# A helical minibinder against a Roseibium winged helix-turn-helix domain

The starting design was a 94-residue minibinder with three helices, set against a winged helix-turn-helix domain-containing protein from Roseibium. All structures and binding outcomes described here were computed, and none was measured.

Target: MVDFAAACKQLRVEVETLKEENRQLRKLLFGDTEIPWDWGLTPTHTAILRCLIAQPEVPYEVIERAIYGDAYQPADMKAVVRTHVRHLRLKLQPRNIEIHNRSGFGYRLDPATRKRLQQDLKSNANKPASEGGFSF

Starting design: DDDEDDDEYERRFERAKRRIRELVQEGVENGDSFSLIFNWLKDLYDRLAALAASDSLSAGEKAVVRRLMKVVNGLMEEFVDKMERELRRRRRRR

The predicted pose of the binder on its target:
């Protein structure tokens, strides 16, 4: 005898578990650097910057996968990515973070900037919040 | 004095709430997938949960964090609903 209410509740739990596993796997694949939320980055901007911090040179395909992965993909993903990178550049300019094109391959951060971000954002993630690590 | 701090905490809460909603809306308008927005919200929720569990925050600060967690959870539920509706539309067209 099937209890439909219990079966629906169990399916929701399974869906939530699978979504969390997918989220964690994507962090392993595309990067998991915690970007301060007050930098004003959209979800897509955050995903792109995580890739750029995680890898010294990021192919177009990696960014496309980080943004859309197994979801519906627009017909011209390179154009969509290019537009997001343009907007991300504007948001990062006050922080002296430049994104460089590597023509025919993808994007990258300046090596010194990438190293600085890896150090600074790791240090912030490890600090207690009471030391001014968060500003709401 | 706790009452004077309450006004500051309310301003901090409202500013953070507004900024979160603005970033989500910008993502929607720029075509971010609902799954990507949900994952971003879950990451934020997890960071807020860690703050609420921290011994480093005052009671007032923890209250702000818990209020923000409720806002973020509401947005997460909204995007679960959006993803469900999108899946139903795709199934009907196929």
């Amino acid at each position: 005898m099937v209890d439909f209410a219990a079966a629906c509740k169990q399916l929701r739990v399974e869906v939530e578990t699978l979504k969390e596993e997918n989220r964690q796997l994507r962090k392993l694949l595309f990067g998991d650097t915690e970007i301060p939320w007050d930098w004003g980055l959209t979800p897509t901007h955050t995903a792109i910057l995580r890739c750029l911090i995680a890898q010294p040179e990021v192919p177009y395909e990696v960014i496309e996968r980080a943004i859309y992965g197994d979801a519906y993909q627009p017909a011209d993903m390179k154009a969509v990515v290019r537009t997001h990178v343009r907007h991300l550049r504007l948001k990062l300019q006050p922080r002296n973070i430049e994104i460089h094109n590597r023509s025919g391959f993808g994007y990258r951060l300046d090596p010194a900037t990438r190293k600085r971000l890896q150090q600074d954002l790791k240090s912030n993630a490890n600090k207690p919040a009471s030391e001014g690590g968060f500003s709401f | 004095d706790d009452d004077e701090d309450d006004d500051e905490y309310e301003r901090r809460f409202e500013r953070a709430k507004r900024r979160i909603r603005e970033l989500v809306q910008e993502g929607v308008e720029n075509g971010d997938s609902f799954s990507l927005i949900f994952n971003w919200l879950k990451d934020l929720y997890d960071r807020l949960a860690a703050l609420a569990a921290s011994d480093s925050l005052s009671a007032g600060e923890k209250a702000v964090v818990r209020r923000l967690m409720k806002v973020v959870n509401g947005l997460m539920e909204e995007f679960v609903d959006k993803m469900e509706r999108e899946l139903r539309r795709r199934r009907r067209r196929r």

The binder's first helix lay along the target's W37 to T42 stretch, and its E26 formed a salt bridge with target K91. The following loop and the start of helix 2 gathered around target P43 and T44, with binder W40 hydrogen-bonded to target T46. Further along, helix 2 met the target's charged E20, R23, K27, E34 and R50. Leucines and a valine from helices 2 and 3 received F136, at the end of the target's tail.

## The loop and the end of helix 1

The first mutant combined D to E at position 32 with Y to F at position 45, and it was predicted to bind worse than the start. Binder D32 had hydrogen-bonded to both the side chain and backbone of target T44. Glutamate kept those bonds and also reached target T42 and H84, while position 45 stayed off the interface. Elsewhere, binder R19 lost target W37 and D38, binder N39 lost target R23, and binder R47 approached the similarly positive target R50. The longer acid may have nudged its neighbours out of register.

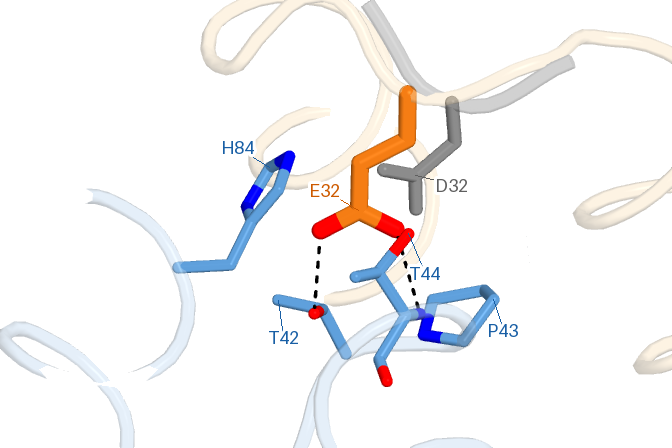
D to E at position 32 with target T42, P43, T44 and H84, showing the old side chain in gray, the new in orange and the target in blue. Throughout, dashed lines are the polar contacts of just the one model drawn; the text counts only contacts that most of the models share.

S to D at position 33, with L to F at position 51, underperformed badly in silico and gave no reliable placement of the binder. Binder S33 had grazed target I67, and L51 had rested against target A129 and F136. A carboxylate beside an isoleucine could be costly to bury, though the bulkier ring at 51 may also have mattered.

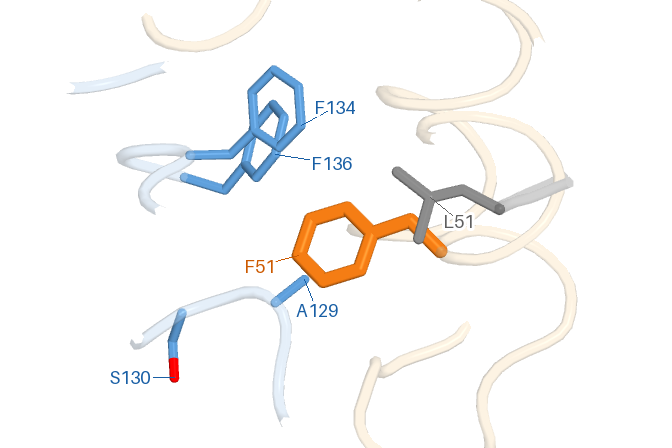
L to F at position 51, with target A129, S130, F134 and F136.

Predicted binding was also far worse with G to L at position 27 and V to L at position 80, and the docking became uncertain. Binder G27 had just brushed target T42 and P43, as V80 had brushed target K19. Glycine lets a helix approach its partner closely, so a leucine there may have lacked room.

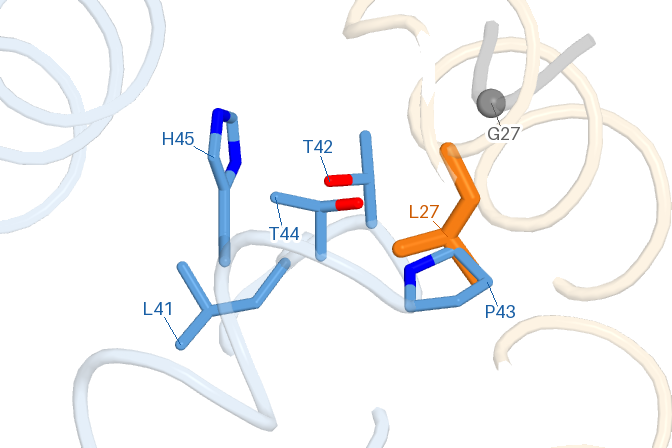
G to L at position 27, laid onto the earlier design's pose, with target L41 through H45.

The mutant with S to P at position 33 and N to K at position 73 outperformed the start in silico and became the working design. Where serine had only skimmed target I67, proline settled against target I67, Y68 and A71. Its nonpolar ring suited that patch and may also have stiffened the loop. Position 73 made no lasting contact with either side chain, so proline was the likelier contributor, although it was not tested alone. Binder R19 let go of target D38.

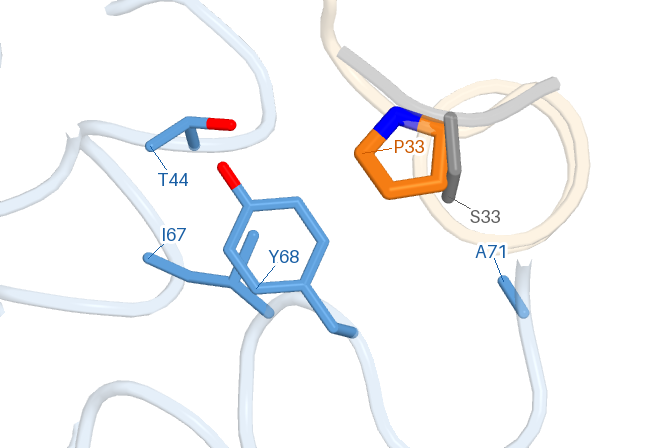
S to P at position 33, with target T44, I67, Y68 and A71.

Against this new working design, L to F at position 23 with L to E at position 36 was predicted to bind far worse, and no dependable complex emerged. Binder L23 had lain against target G40, and L36 had nestled among target P43, T44 and I67. Glutamate would put a charge in that largely nonpolar niche, and phenylalanine could crowd the backbone at target G40. Either might have been enough.

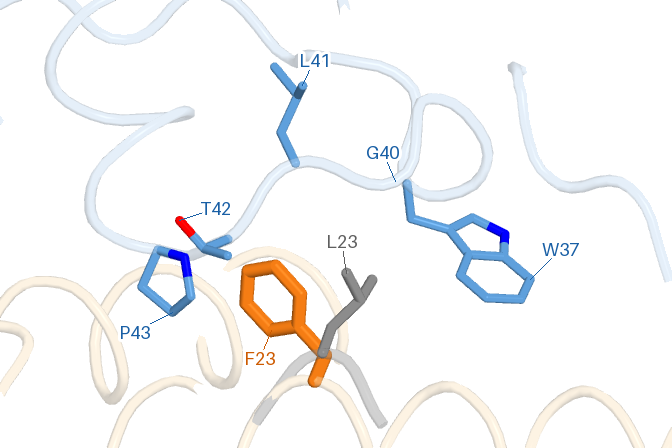
L to F at position 23, laid onto the earlier design's pose, with target W37 and G40 through P43.

## The charged patch and the surface around W37

D to M at position 43, paired with S to A at position 54, underperformed the working design in silico. Binder D43 had formed salt bridges with target R23, K27 and R50, whereas methionine only grazed target T46 and R50. Binder N39 and K42 also drew away from target R23. Position 54 was out of contact before and after, which pointed to the missing negative charge as the probable cause.

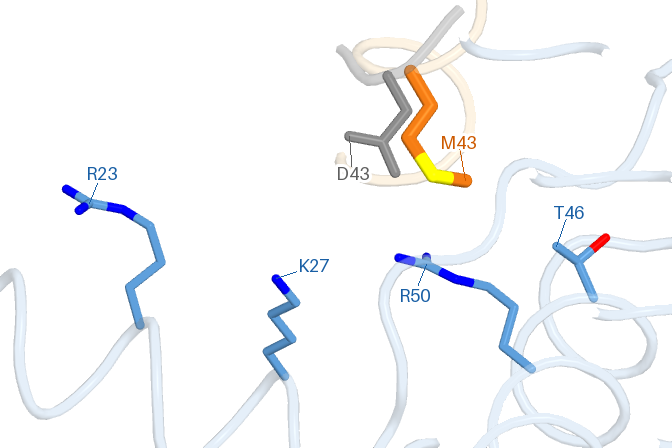
D to M at position 43, with target R23, K27, T46 and R50.

With R to F at position 19 and E to D at position 84, predicted binding was essentially unchanged. Binder R19 had leaned on target W37, and phenylalanine extended that contact to target D38 and G40. Position 84 stayed clear of the target. Binder R12 gained a hydrogen bond to the backbone of target F136, but binder R47 moved near target R50, perhaps offsetting any benefit. The substitutions were not kept.

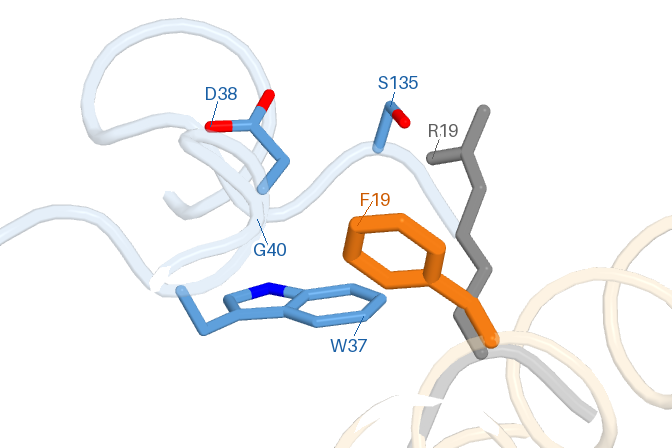
R to F at position 19, with target W37, D38, G40 and S135.

I to L at position 20 with R to L at position 90 performed about as well as the working design in silico, and did not replace it. Leucine at 20 lay against target W37 just as isoleucine had. Leucine at 90 gave up the arginine's contact with target Y72, which therefore seemed dispensable.

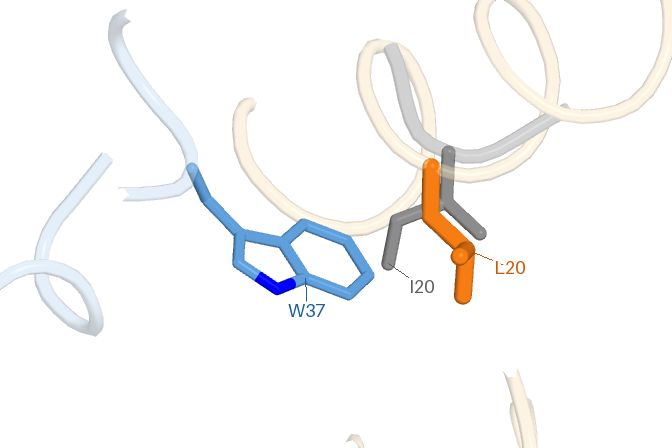
I to L at position 20, with target W37.

The mutant carrying D to A at position 32 and D to N at position 43 was predicted to bind far worse. Alanine could not make the aspartate's hydrogen bonds to target T44. Asparagine, similar to aspartate in shape but neutral, lost the salt bridges and stayed only marginally near target R50. Binder N39 and K42 again left target R23. Both replacements tried at 43 had removed its charge and fared poorly, though here the damage at 32 could not be separated out.

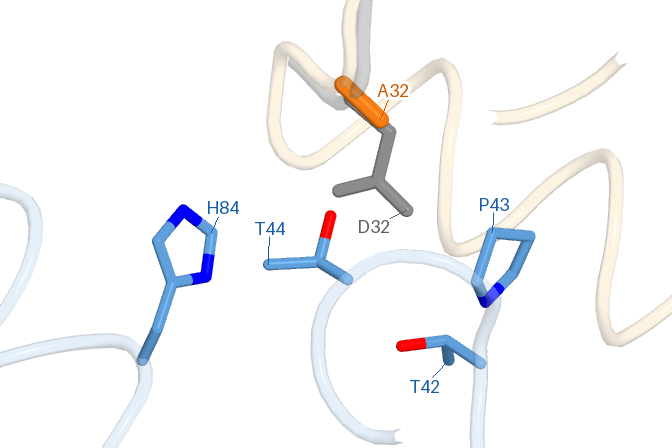
D to A at position 32, with target T42, P43, T44 and H84.

## Along helix 2

L to D at position 51 and V to F at position 64 together left predicted binding about level, and were not retained. Neither original residue held a persistent target contact in the working design. The aspartate met target P128 and A129, hydrogen-bonding to the latter's backbone, and the phenylalanine found target F134. Meanwhile binder R47 lost its hydrogen bond to the backbone of target I35.

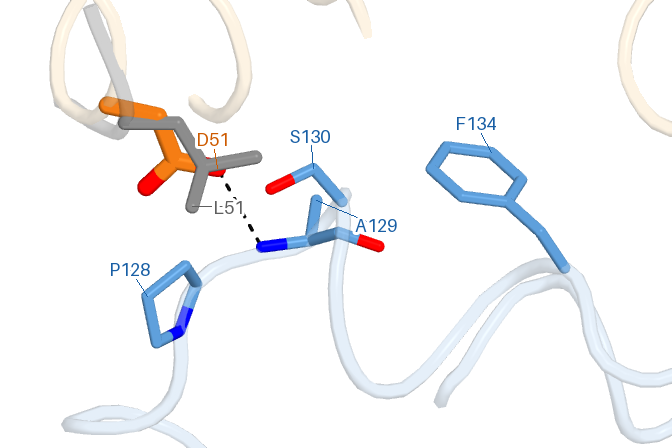
L to D at position 51, with target P128, A129, S130 and F134.

A to V at position 16 with R to K at position 47 underperformed by a wide margin in silico. Valine kept the alanine's contact with target W37. Lysine kept the salt bridge to target E34, but lost the arginine's hydrogen bond to the I35 backbone and sat near positive target R50. Binder L36 gained target A47, while binder N39 and K42 left target R23. Charge alone may not substitute for arginine's reach and broad guanidinium group. However, the previous mutant had lost the same hydrogen bond without a net penalty, and the extra bulk at 16 could also have contributed.

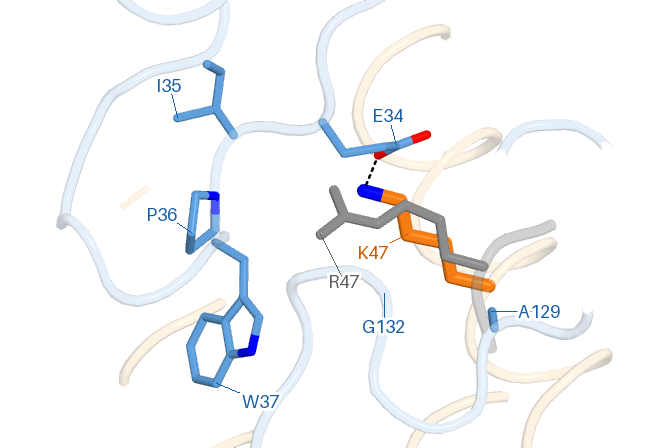
R to K at position 47, with target E34 through W37, A129 and G132.

Predicted binding was worse for I to M at position 37 combined with N to S at position 39. Methionine preserved the isoleucine's contact with target P43, but the shorter serine no longer reached target R23. Binder K42 lost that arginine as well, and so did binder D43, whose salt bridge to it disappeared. N39 may have helped position R23 for the aspartate.

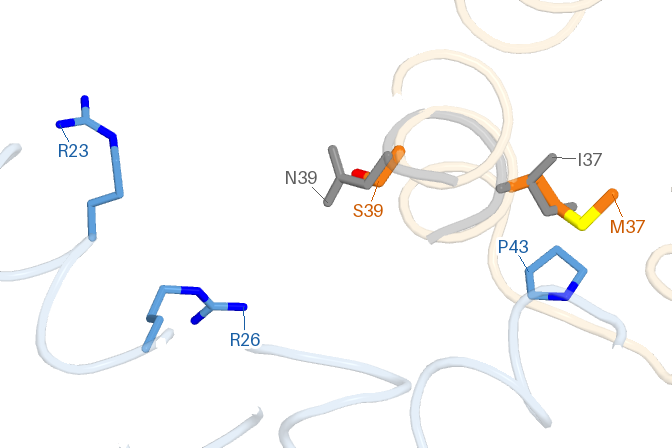
I to M at position 37 and N to S at position 39, with target R23, R26 and P43.

The mutant with L to T at position 51 and S to L at position 54 roughly matched the working design in silico and was set aside. Both positions had been disengaged. Threonine now touched target F134 and leucine touched target P128, but such contacts with a presumably mobile tail seemed to add little.

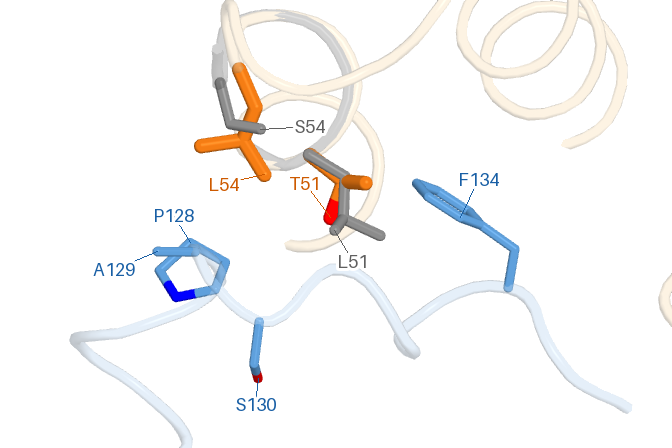
L to T at position 51 and S to L at position 54, with target P128, A129, S130 and F134.

R to I at position 15 with R to M at position 47 was predicted to bind far worse. Position 15 was away from the target in both forms. Methionine at 47 abandoned target E34 and the I35 backbone, keeping only a glancing contact with target W37. New contacts from binder L36 to target A47 and binder L57 to target F136 did not compensate. Together with the lysine mutant, this suggested that the site favoured arginine in particular.

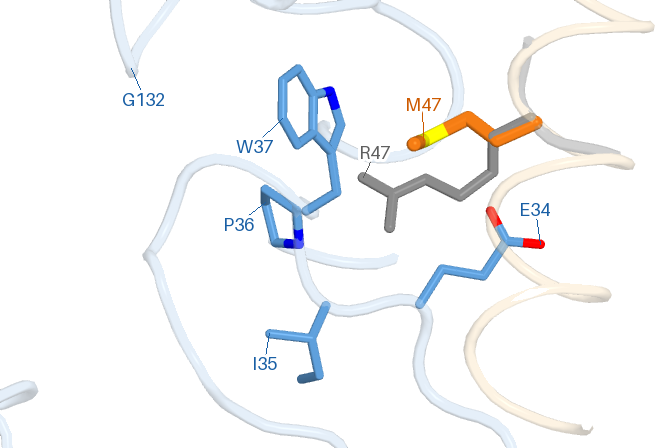
R to M at position 47, with target E34 through W37 and G132.

## The target's tail and the face of helix 1

L to I at position 48 and L to I at position 68 made no appreciable difference to predicted binding, and neither was carried forward. Position 48 picked up target F134, and position 68 stayed against target F136. The tail's aromatic rings appeared to accept either aliphatic shape.

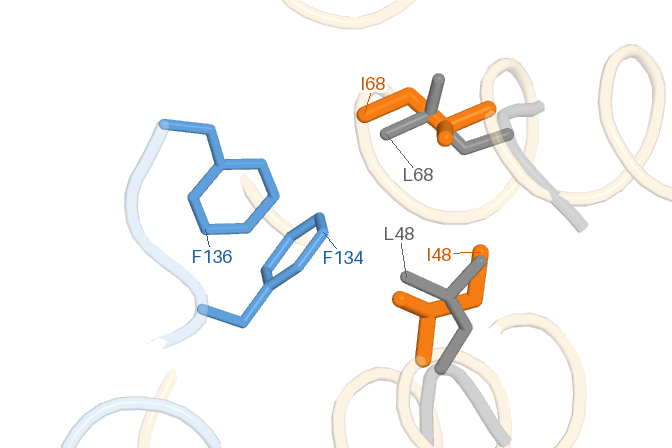
L to I at positions 48 and 68, with target F134 and F136.

G to A at position 27 with L to K at position 51 also came out about even in silico, leaving the working design in place. Alanine rested more fully on target P43 than glycine had, so a methyl group apparently fitted where leucine may not have. The lysine reached target A129 and F134 and hydrogen-bonded to the backbone of target K127. Against those gains, binder I37 lost target P43 and binder N39 lost target R23.

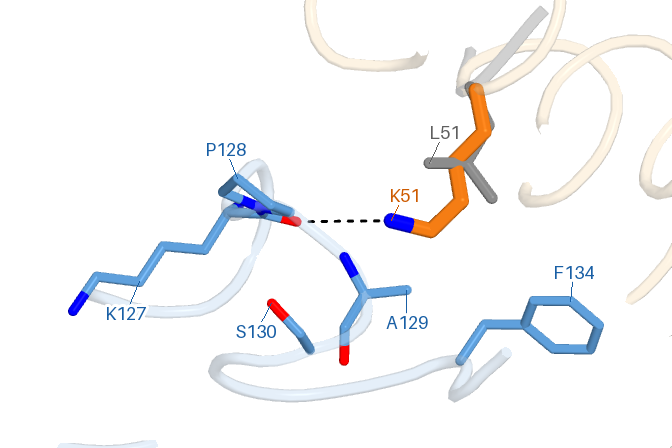
L to K at position 51, with target K127 through S130 and F134.

R to Q at position 12 with R to L at position 19 outperformed the working design in silico and took its place. Binder R12 had no longer been holding the target, whereas glutamine lay against target G133. Leucine at 19 kept target W37 and added target D38. A nonpolar side chain suits a tryptophan neighbour, but phenylalanine had made similar contacts without a net gain. The improvement could have reflected leucine's smaller size, the glutamine or the reduced positive charge on helix 1.

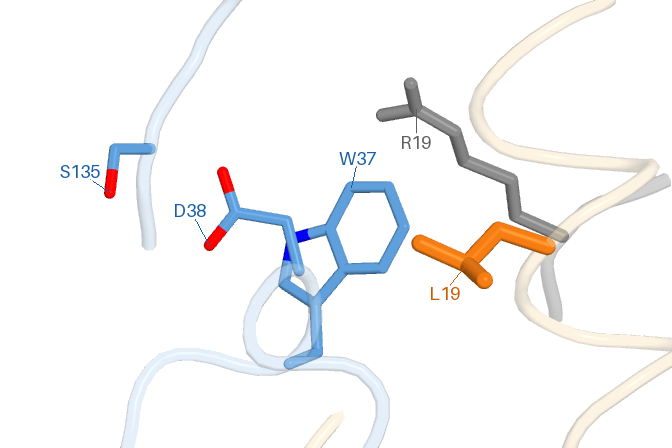
R to L at position 19, with target W37, D38 and S135.

## What this target wants

That last mutant was the best overall, with a confidently modelled interface, and was predicted to bind far better than the start. It carried R to Q at position 12, R to L at position 19, S to P at position 33 and N to K at position 73.

Final design: DDDEDDDEYERQFERAKRLIRELVQEGVENGDPFSLIFNWLKDLYDRLAALAASDSLSAGEKAVVRRLMKVVKGLMEEFVDKMERELRRRRRRR

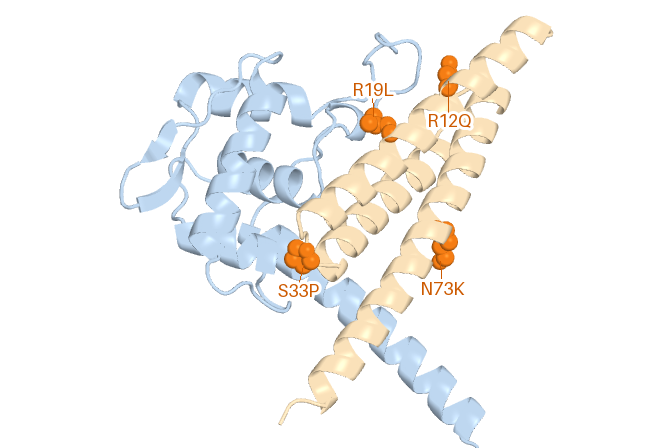
The whole final complex, with the target in pale blue, the binder in pale orange and the side chains that differ from the start as orange spheres.

Since substitutions came in pairs, single-position preferences remained inferences. The predictions favoured a close fit around target P43, T44 and I67, with a short acid at binder position 32, proline at 33, leucine at 36 and glycine or alanine at 27. Binder E26 and W40 flanked this site but were never varied. On helix 2, the predictions favoured aspartate at 43 facing target R23, K27 and R50, asparagine nearby at 39, and arginine at 47 against target E34 and I35.

Target W37 was well served in the models by modest nonpolar side chains at binder positions 16, 19 and 20. The target's tail tolerated varied chemistry, particularly at binder position 51, and added contacts there seldom paid off. The changes to avoid, on these predictions, were acids at 33 or 36, bulk at 27 and possibly 23, a longer or nonpolar residue at 32, a neutral residue at 43, and lysine or methionine at 47.